# Side-chain choices in a nanobody against an ABM domain-containing protein

The surface covered by this nanobody consisted of two helical stretches and their adjoining loops on an ABM domain-containing protein from Gammaproteobacteria. It mixed nonpolar alanine, proline, leucine and methionine side chains with glutamines, hydroxyl groups and exposed backbone. All structures and binding effects described here were predicted by computation, and none was measured.

Target sequence: MEQVIEMVSFKLIEGTSAQTYIAASEQSQAFVASQPGFLYRSLSHDAASDSWTDVVYWQDMEAAKKAGEQFKSHADCQPLMALIEPNSVDMRHQLIKMSSCNS

Starting nanobody: EVQLVESGGGLVQPGGSLRLSCAASGFTSDDGIWSWVRQAPGKGLEWVATILEFLGQIDYVDSVKGRFTISRDNAKKSLYLQMNSLRAEDTAVYYCAKRDFGIGGKSYRGQGTLVTVSS

Numbering is sequential along each chain and follows no antibody scheme. Each variant was made from the best design so far and compared with it.

## 1. Ile33 to Ser, Leu55 to Phe, Ile103 to Met

Predicted affinity decreased sharply with these substitutions. Binder Ile33 had rested against target Ala82 and Leu83, Leu55 against target Ala24, Gln27 and Pro79, and Ile103 against target Met81. Serine may have given up useful nonpolar contact, but the variant could not be placed reliably.

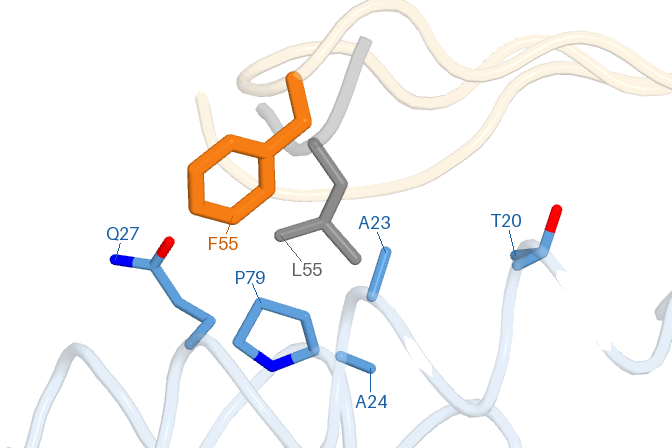
Leu55 to Phe, overlaid on the earlier pose, with the old side chain gray, the new one orange, and target residues including Ala24, Gln27 and Pro79 blue. Each close-up shows one of several predicted models, with close polar atoms joined by dashes; some don't hold up in repeat predictions, and the text doesn't count them.

## 2. Phe54 to His, Gly102 to Ser

This pair underperformed badly in silico and gave no dependable complex. Binder Phe54 had touched target Gln27 and Pro79, while Gly102 had made a backbone hydrogen bond with target Gln78. Such a close approach may have left little room for a side chain.

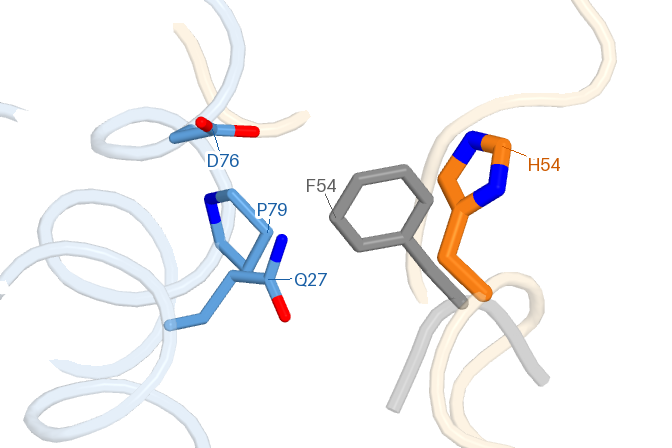
Phe54 to His, overlaid on the earlier pose near target Gln27, Asp76 and Pro79.

## 3. Phe54 to Trp, Gly102 to Arg

With bulkier residues at the same positions, predicted binding was again much weaker. Crowding around target Gln78 and Pro79 was plausible, although the new contacts were uncertain.

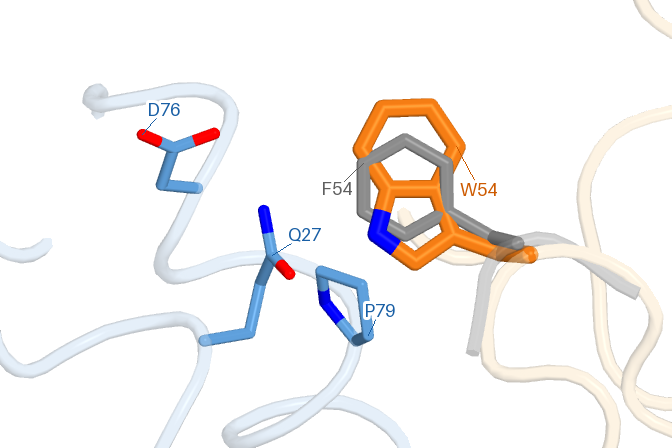
Phe54 to Trp near target Gln27, Asp76 and Pro79.

## 4. Leu55 to Ile, Gly102 to Asn

These changes were predicted to diminish binding, though less severely. Isoleucine moved the branch point of the side chain facing target Ala24, and asparagine added bulk where the binder had met target Gln78. No reliable structure showed which mattered.

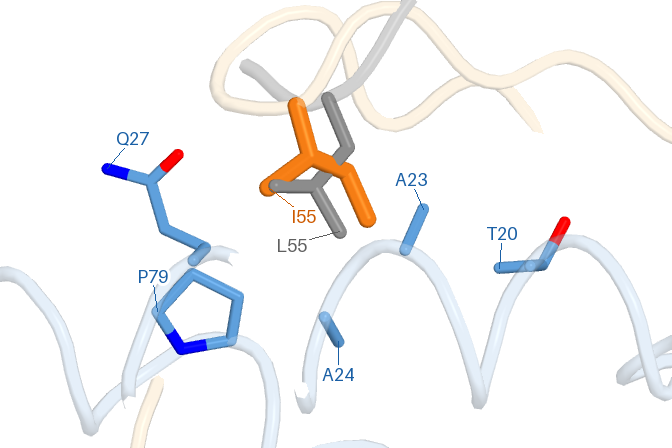
Leu55 to Ile near target Ala24, Gln27 and Pro79.

## 5. Phe54 to Tyr, Arg99 to Tyr

The two tyrosines greatly decreased predicted affinity, leaving the binding geometry unresolved. Binder Arg99 had lain against target Ile13 and hydrogen-bonded to the backbone of target Ala82. A rigid ring probably could not reproduce that reach.

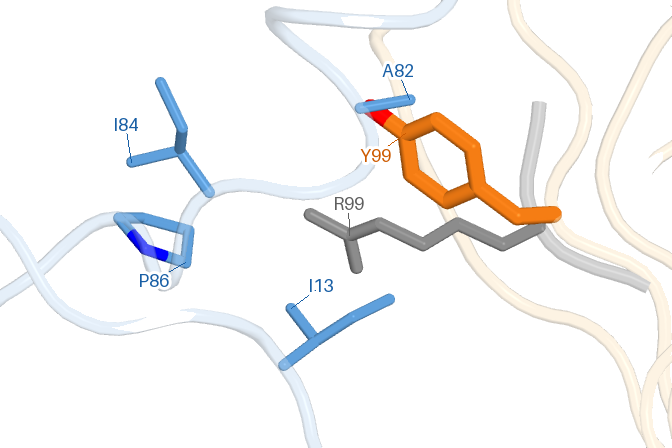
Arg99 to Tyr, overlaid on the earlier pose near target Ile13 and Ala82.

## 6. Ile33 to Thr, Asp59 to Ser, Ile103 to Tyr

Predicted binding was far weaker for this combination. Binder Asp59 had hydrogen-bonded to target Ser17, including its backbone, and Thr20. A short, neutral serine seemed unlikely to sustain that network, though no trustworthy arrangement emerged.

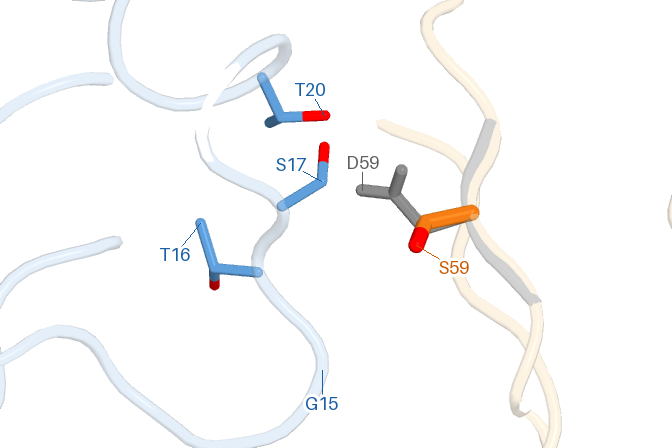
Asp59 to Ser, overlaid on the earlier pose near target Ser17 and Thr20.

## 7. Leu55 to Tyr, Asp59 to Gln, Gly102 to Phe

This variant also underperformed heavily in silico, without a settled placement. It removed the carboxylate facing target Ser17 and added rings near both helices, any of which could have disturbed the fit.

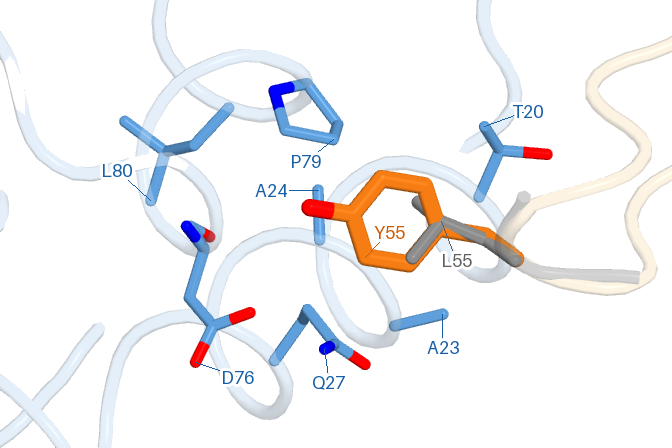
Leu55 to Tyr, overlaid on the earlier pose near target Ala24, Gln27 and Pro79.

## 8. Phe54 to Val, Leu55 to Val

Predicted affinity increased, and both valines were carried forward. Binder Val54 still touched target Pro79, and its backbone now hydrogen-bonded to target Gln27, where the ring had only packed. Binder Val55 kept target Ala24 and Gln27 while trading Pro79 for Ala23. Smaller side chains may have let CDR2 sit more comfortably against the helix.

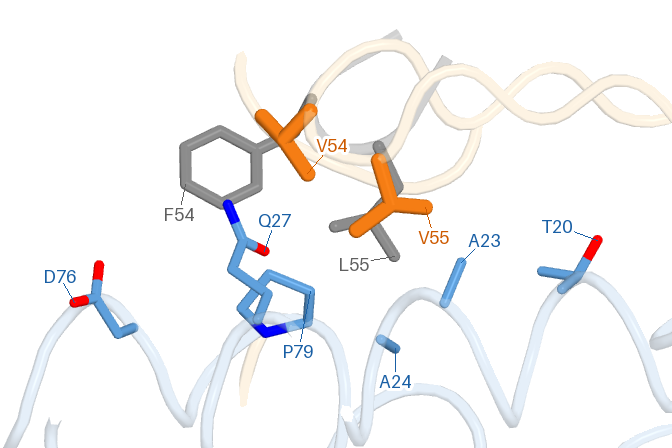
Phe54 to Val and Leu55 to Val near target Ala23, Ala24, Gln27 and Pro79.

## 9. Val55 to Leu, Ile103 to Glu

Together these were predicted to diminish binding greatly. In the double-valine design, binder Ile103 had lain against target Ile84 and Pro86, a nonpolar patch likely to disfavor a charge. The complex was too uncertain to confirm this.

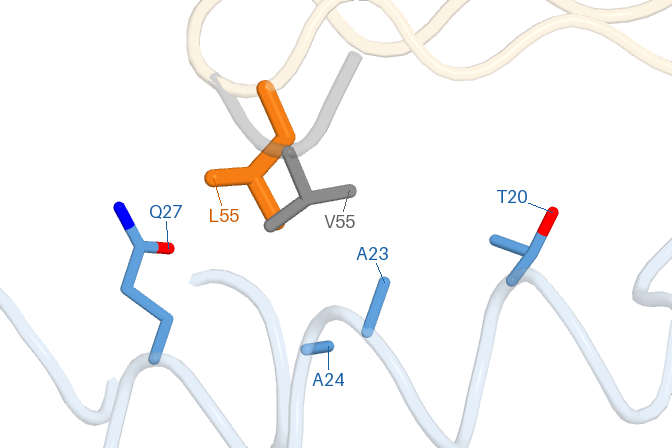
Val55 to Leu, overlaid on the earlier pose near target Ala23, Ala24 and Gln27.

## 10. Val55 to Trp, Arg99 to Val, Ile103 to Val

A large decrease in predicted affinity followed, with no credible placement. Valine could not replace the side-chain hydrogen bond from binder Arg99 to target Ala82, and tryptophan may have been too large beside target Ala23 and Ala24.

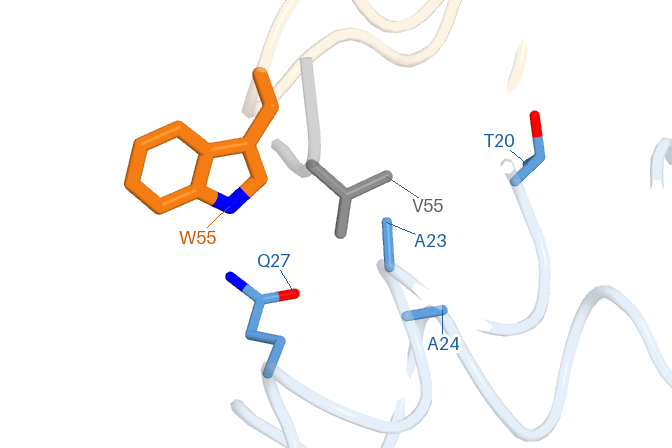
Val55 to Trp, overlaid on the earlier pose near target Ala23, Ala24 and Gln27.

## 11. Gln57 to His, Phe101 to Lys

Predicted binding became much weaker with this pair. Binder Gln57 had hydrogen-bonded to target Gln19, and binder Phe101 had covered target Gln78 and Pro79. The new contacts were unclear, but charged lysine was probably a poor replacement for a ring against proline.

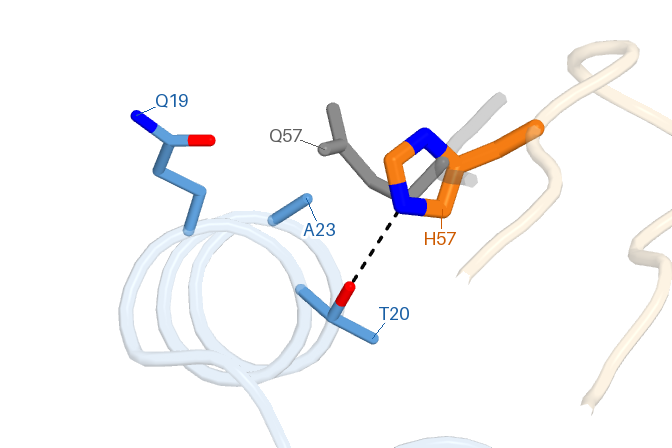
Gln57 to His near target Gln19, Thr20 and Ala23.

## 12. Val54 to Ser, Asp100 to Glu

This variant outperformed the best design so far in silico, and both substitutions were kept. Binder Ser54 retained the backbone hydrogen bond to target Gln27 but left target Pro79, which binder Val55 picked up. Binder Glu100, like the aspartate, only grazed target Ala82. Elsewhere, binder Ile103 regained target Met81, while binder Gly102 lost its bond to target Gln78. These mixed changes did not clearly explain the gain.

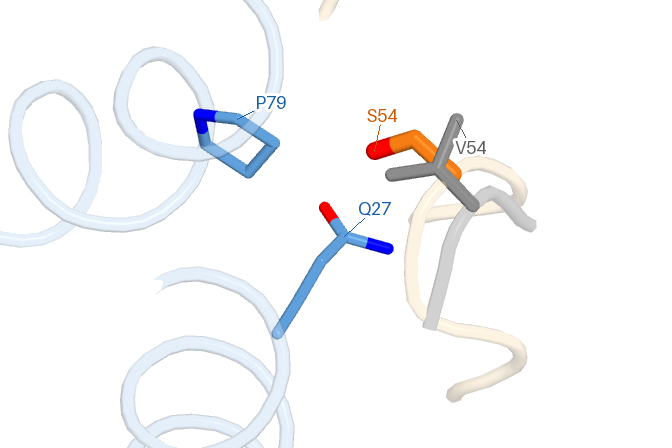
Val54 to Ser near target Gln27 and Pro79.

## 13. Asp59 to Ile, Arg99 to Glu

Predicted affinity fell steeply, and no dependable complex was obtained. An isoleucine side chain could not hydrogen-bond to target Ser17 or Thr20, nor could glutamate donate to the carbonyl of target Ala82, so both polar anchors were probably lost.

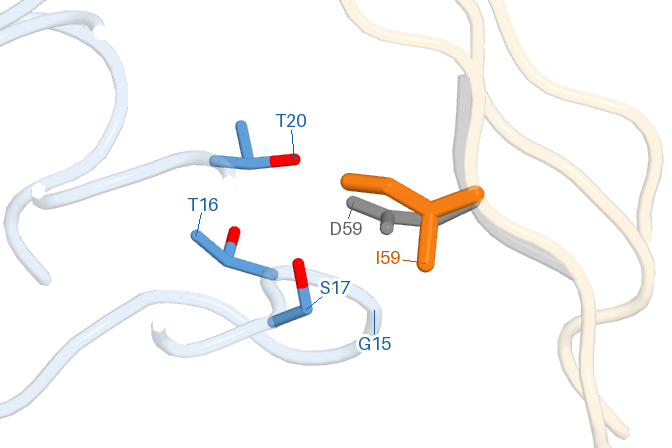
Asp59 to Ile, overlaid on the earlier pose near target Ser17 and Thr20.

## 14. Ile33 to Thr, Val55 to Leu, Ile103 to Ser

The trio was predicted to diminish binding severely. Polar residues replaced the binder isoleucines that had covered target Met81, Ala82 and Leu83. Lost hydrophobic contact was a reasonable explanation, although the geometry remained undetermined.

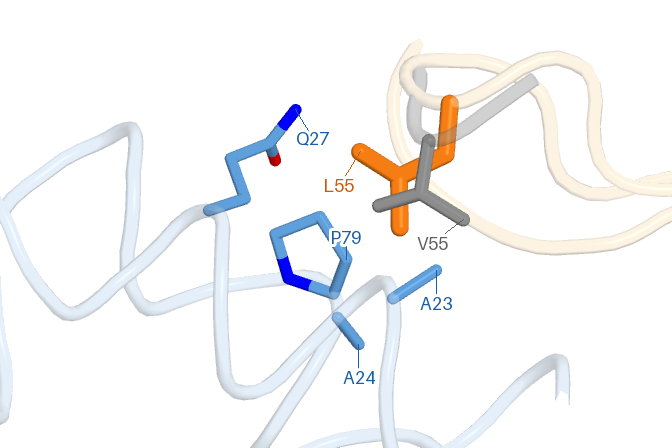
Val55 to Leu, overlaid on the earlier pose near target Ala23, Ala24, Gln27 and Pro79.

## 15. Leu52 to Ile, Val55 to Leu, Ile103 to Trp

These substitutions were predicted to boost binding, and all three were carried forward. Where binder Ile103 had reached only target Met81, tryptophan also covered target Ile84, Pro86 and Val89. Binder Ile52 stayed on target Leu83, and Leu55 kept the valine's contacts except target Ala23. Binder Gly102 gained backbone hydrogen bonds with target Gln78 and Ala82, and binder Gln57 bonded to target Thr20.

The broad indole ring was a plausible contributor, but it was not tested alone. Val55 to Leu had also appeared in variants 9 and 14, suggesting that their losses owed more to the accompanying changes.

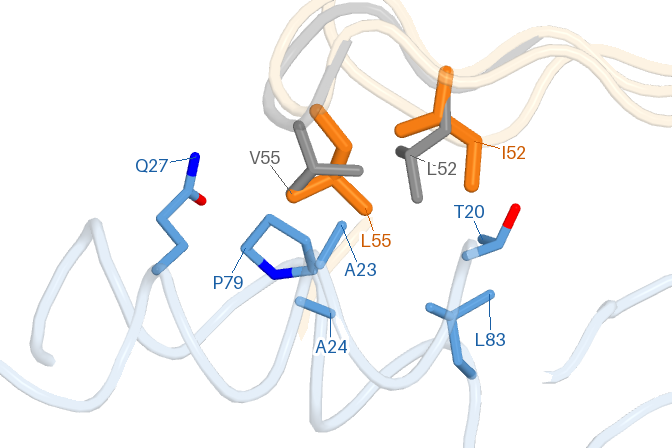
Val55 to Leu and Leu52 to Ile near target Ala24, Gln27, Pro79 and Leu83.

## 16. Gln57 to His, Gly102 to His

The two histidines made predicted binding far weaker. Binder His57 preserved the glutamine's contacts, including the bond to target Thr20, whereas His102 lost the backbone bonds to target Gln78 and Ala82 and merely brushed that helix. Binder Ile52 also left target Leu83, and binder Ser54 and Asp59 lost their bonds to target Gln27 and Thr20, respectively. A side chain at position 102 may have pushed the interface out of alignment.

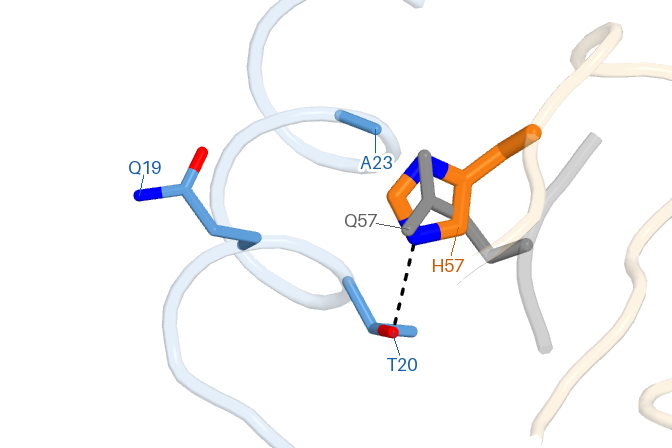
Gln57 to His near target Gln19, Thr20 and Ala23.

## 17. Asp59 to Asn, Gly102 to Asp

This pair underperformed by a wide margin in silico and could not be positioned with confidence. Asparagine removed the charge facing target Ser17 and Thr20, while aspartate probably brought unwelcome bulk and charge against the target backbone at Gln78 and Ala82.

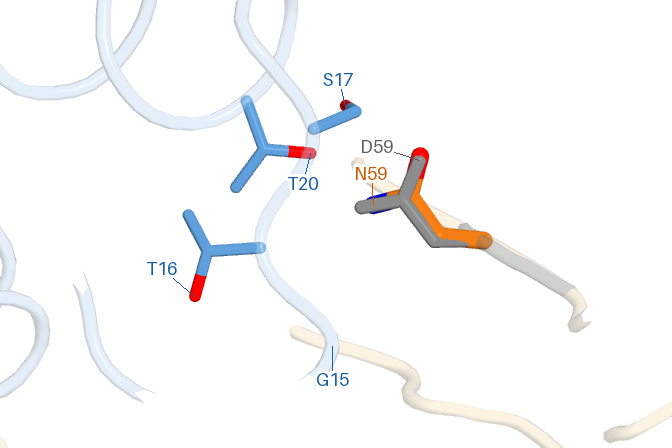
Asp59 to Asn, overlaid on the earlier pose near target Ser17 and Thr20.

## The best design and what the predictions favored

Variant 15 was the best overall, with a confidently modelled interface and much stronger predicted binding than the start. Its net substitutions were Leu52 to Ile, Phe54 to Ser, Asp100 to Glu and Ile103 to Trp.

Final nanobody: EVQLVESGGGLVQPGGSLRLSCAASGFTSDDGIWSWVRQAPGKGLEWVATIIESLGQIDYVDSVKGRFTISRDNAKKSLYLQMNSLRAEDTAVYYCAKREFGWGGKSYRGQGTLVTVSS

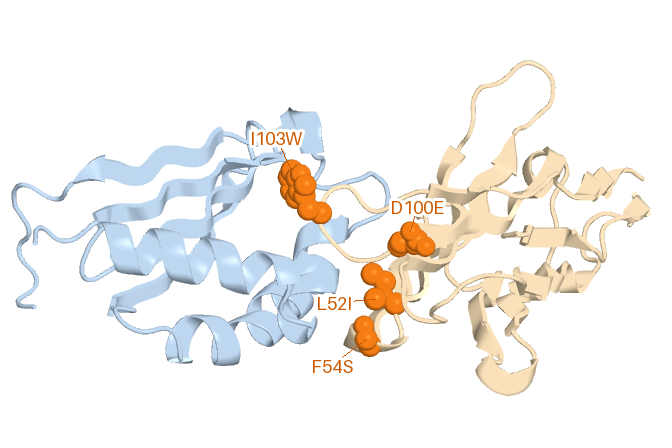
The final complex, with the target pale blue, the binder pale orange and side chains differing from the start as orange spheres.

Because every variant combined substitutions, the preferences at single positions are inferences. The predictions favored nonpolar coverage of the target from Pro79 to Val89, using aliphatic binder residues at 33, 52 and 55, phenylalanine at 101 and tryptophan at 103. Framework Trp47, never varied, lay against target Glu14 and Gly15.

Around that packing, they favored a small binder residue at 54 with its backbone bonded to target Gln27, Gln57 and Asp59 facing the target hydroxyls, Arg99 reaching the backbone of target Ala82, and Gly102 allowing the two backbones to meet. The changes to avoid, seen only in variants with weaker predicted binding, were any side chain at 102, replacement of Asp59 or Arg99, aromatic rings at 55, small polar residues at 33 or 103, and a charge at 101 or 103.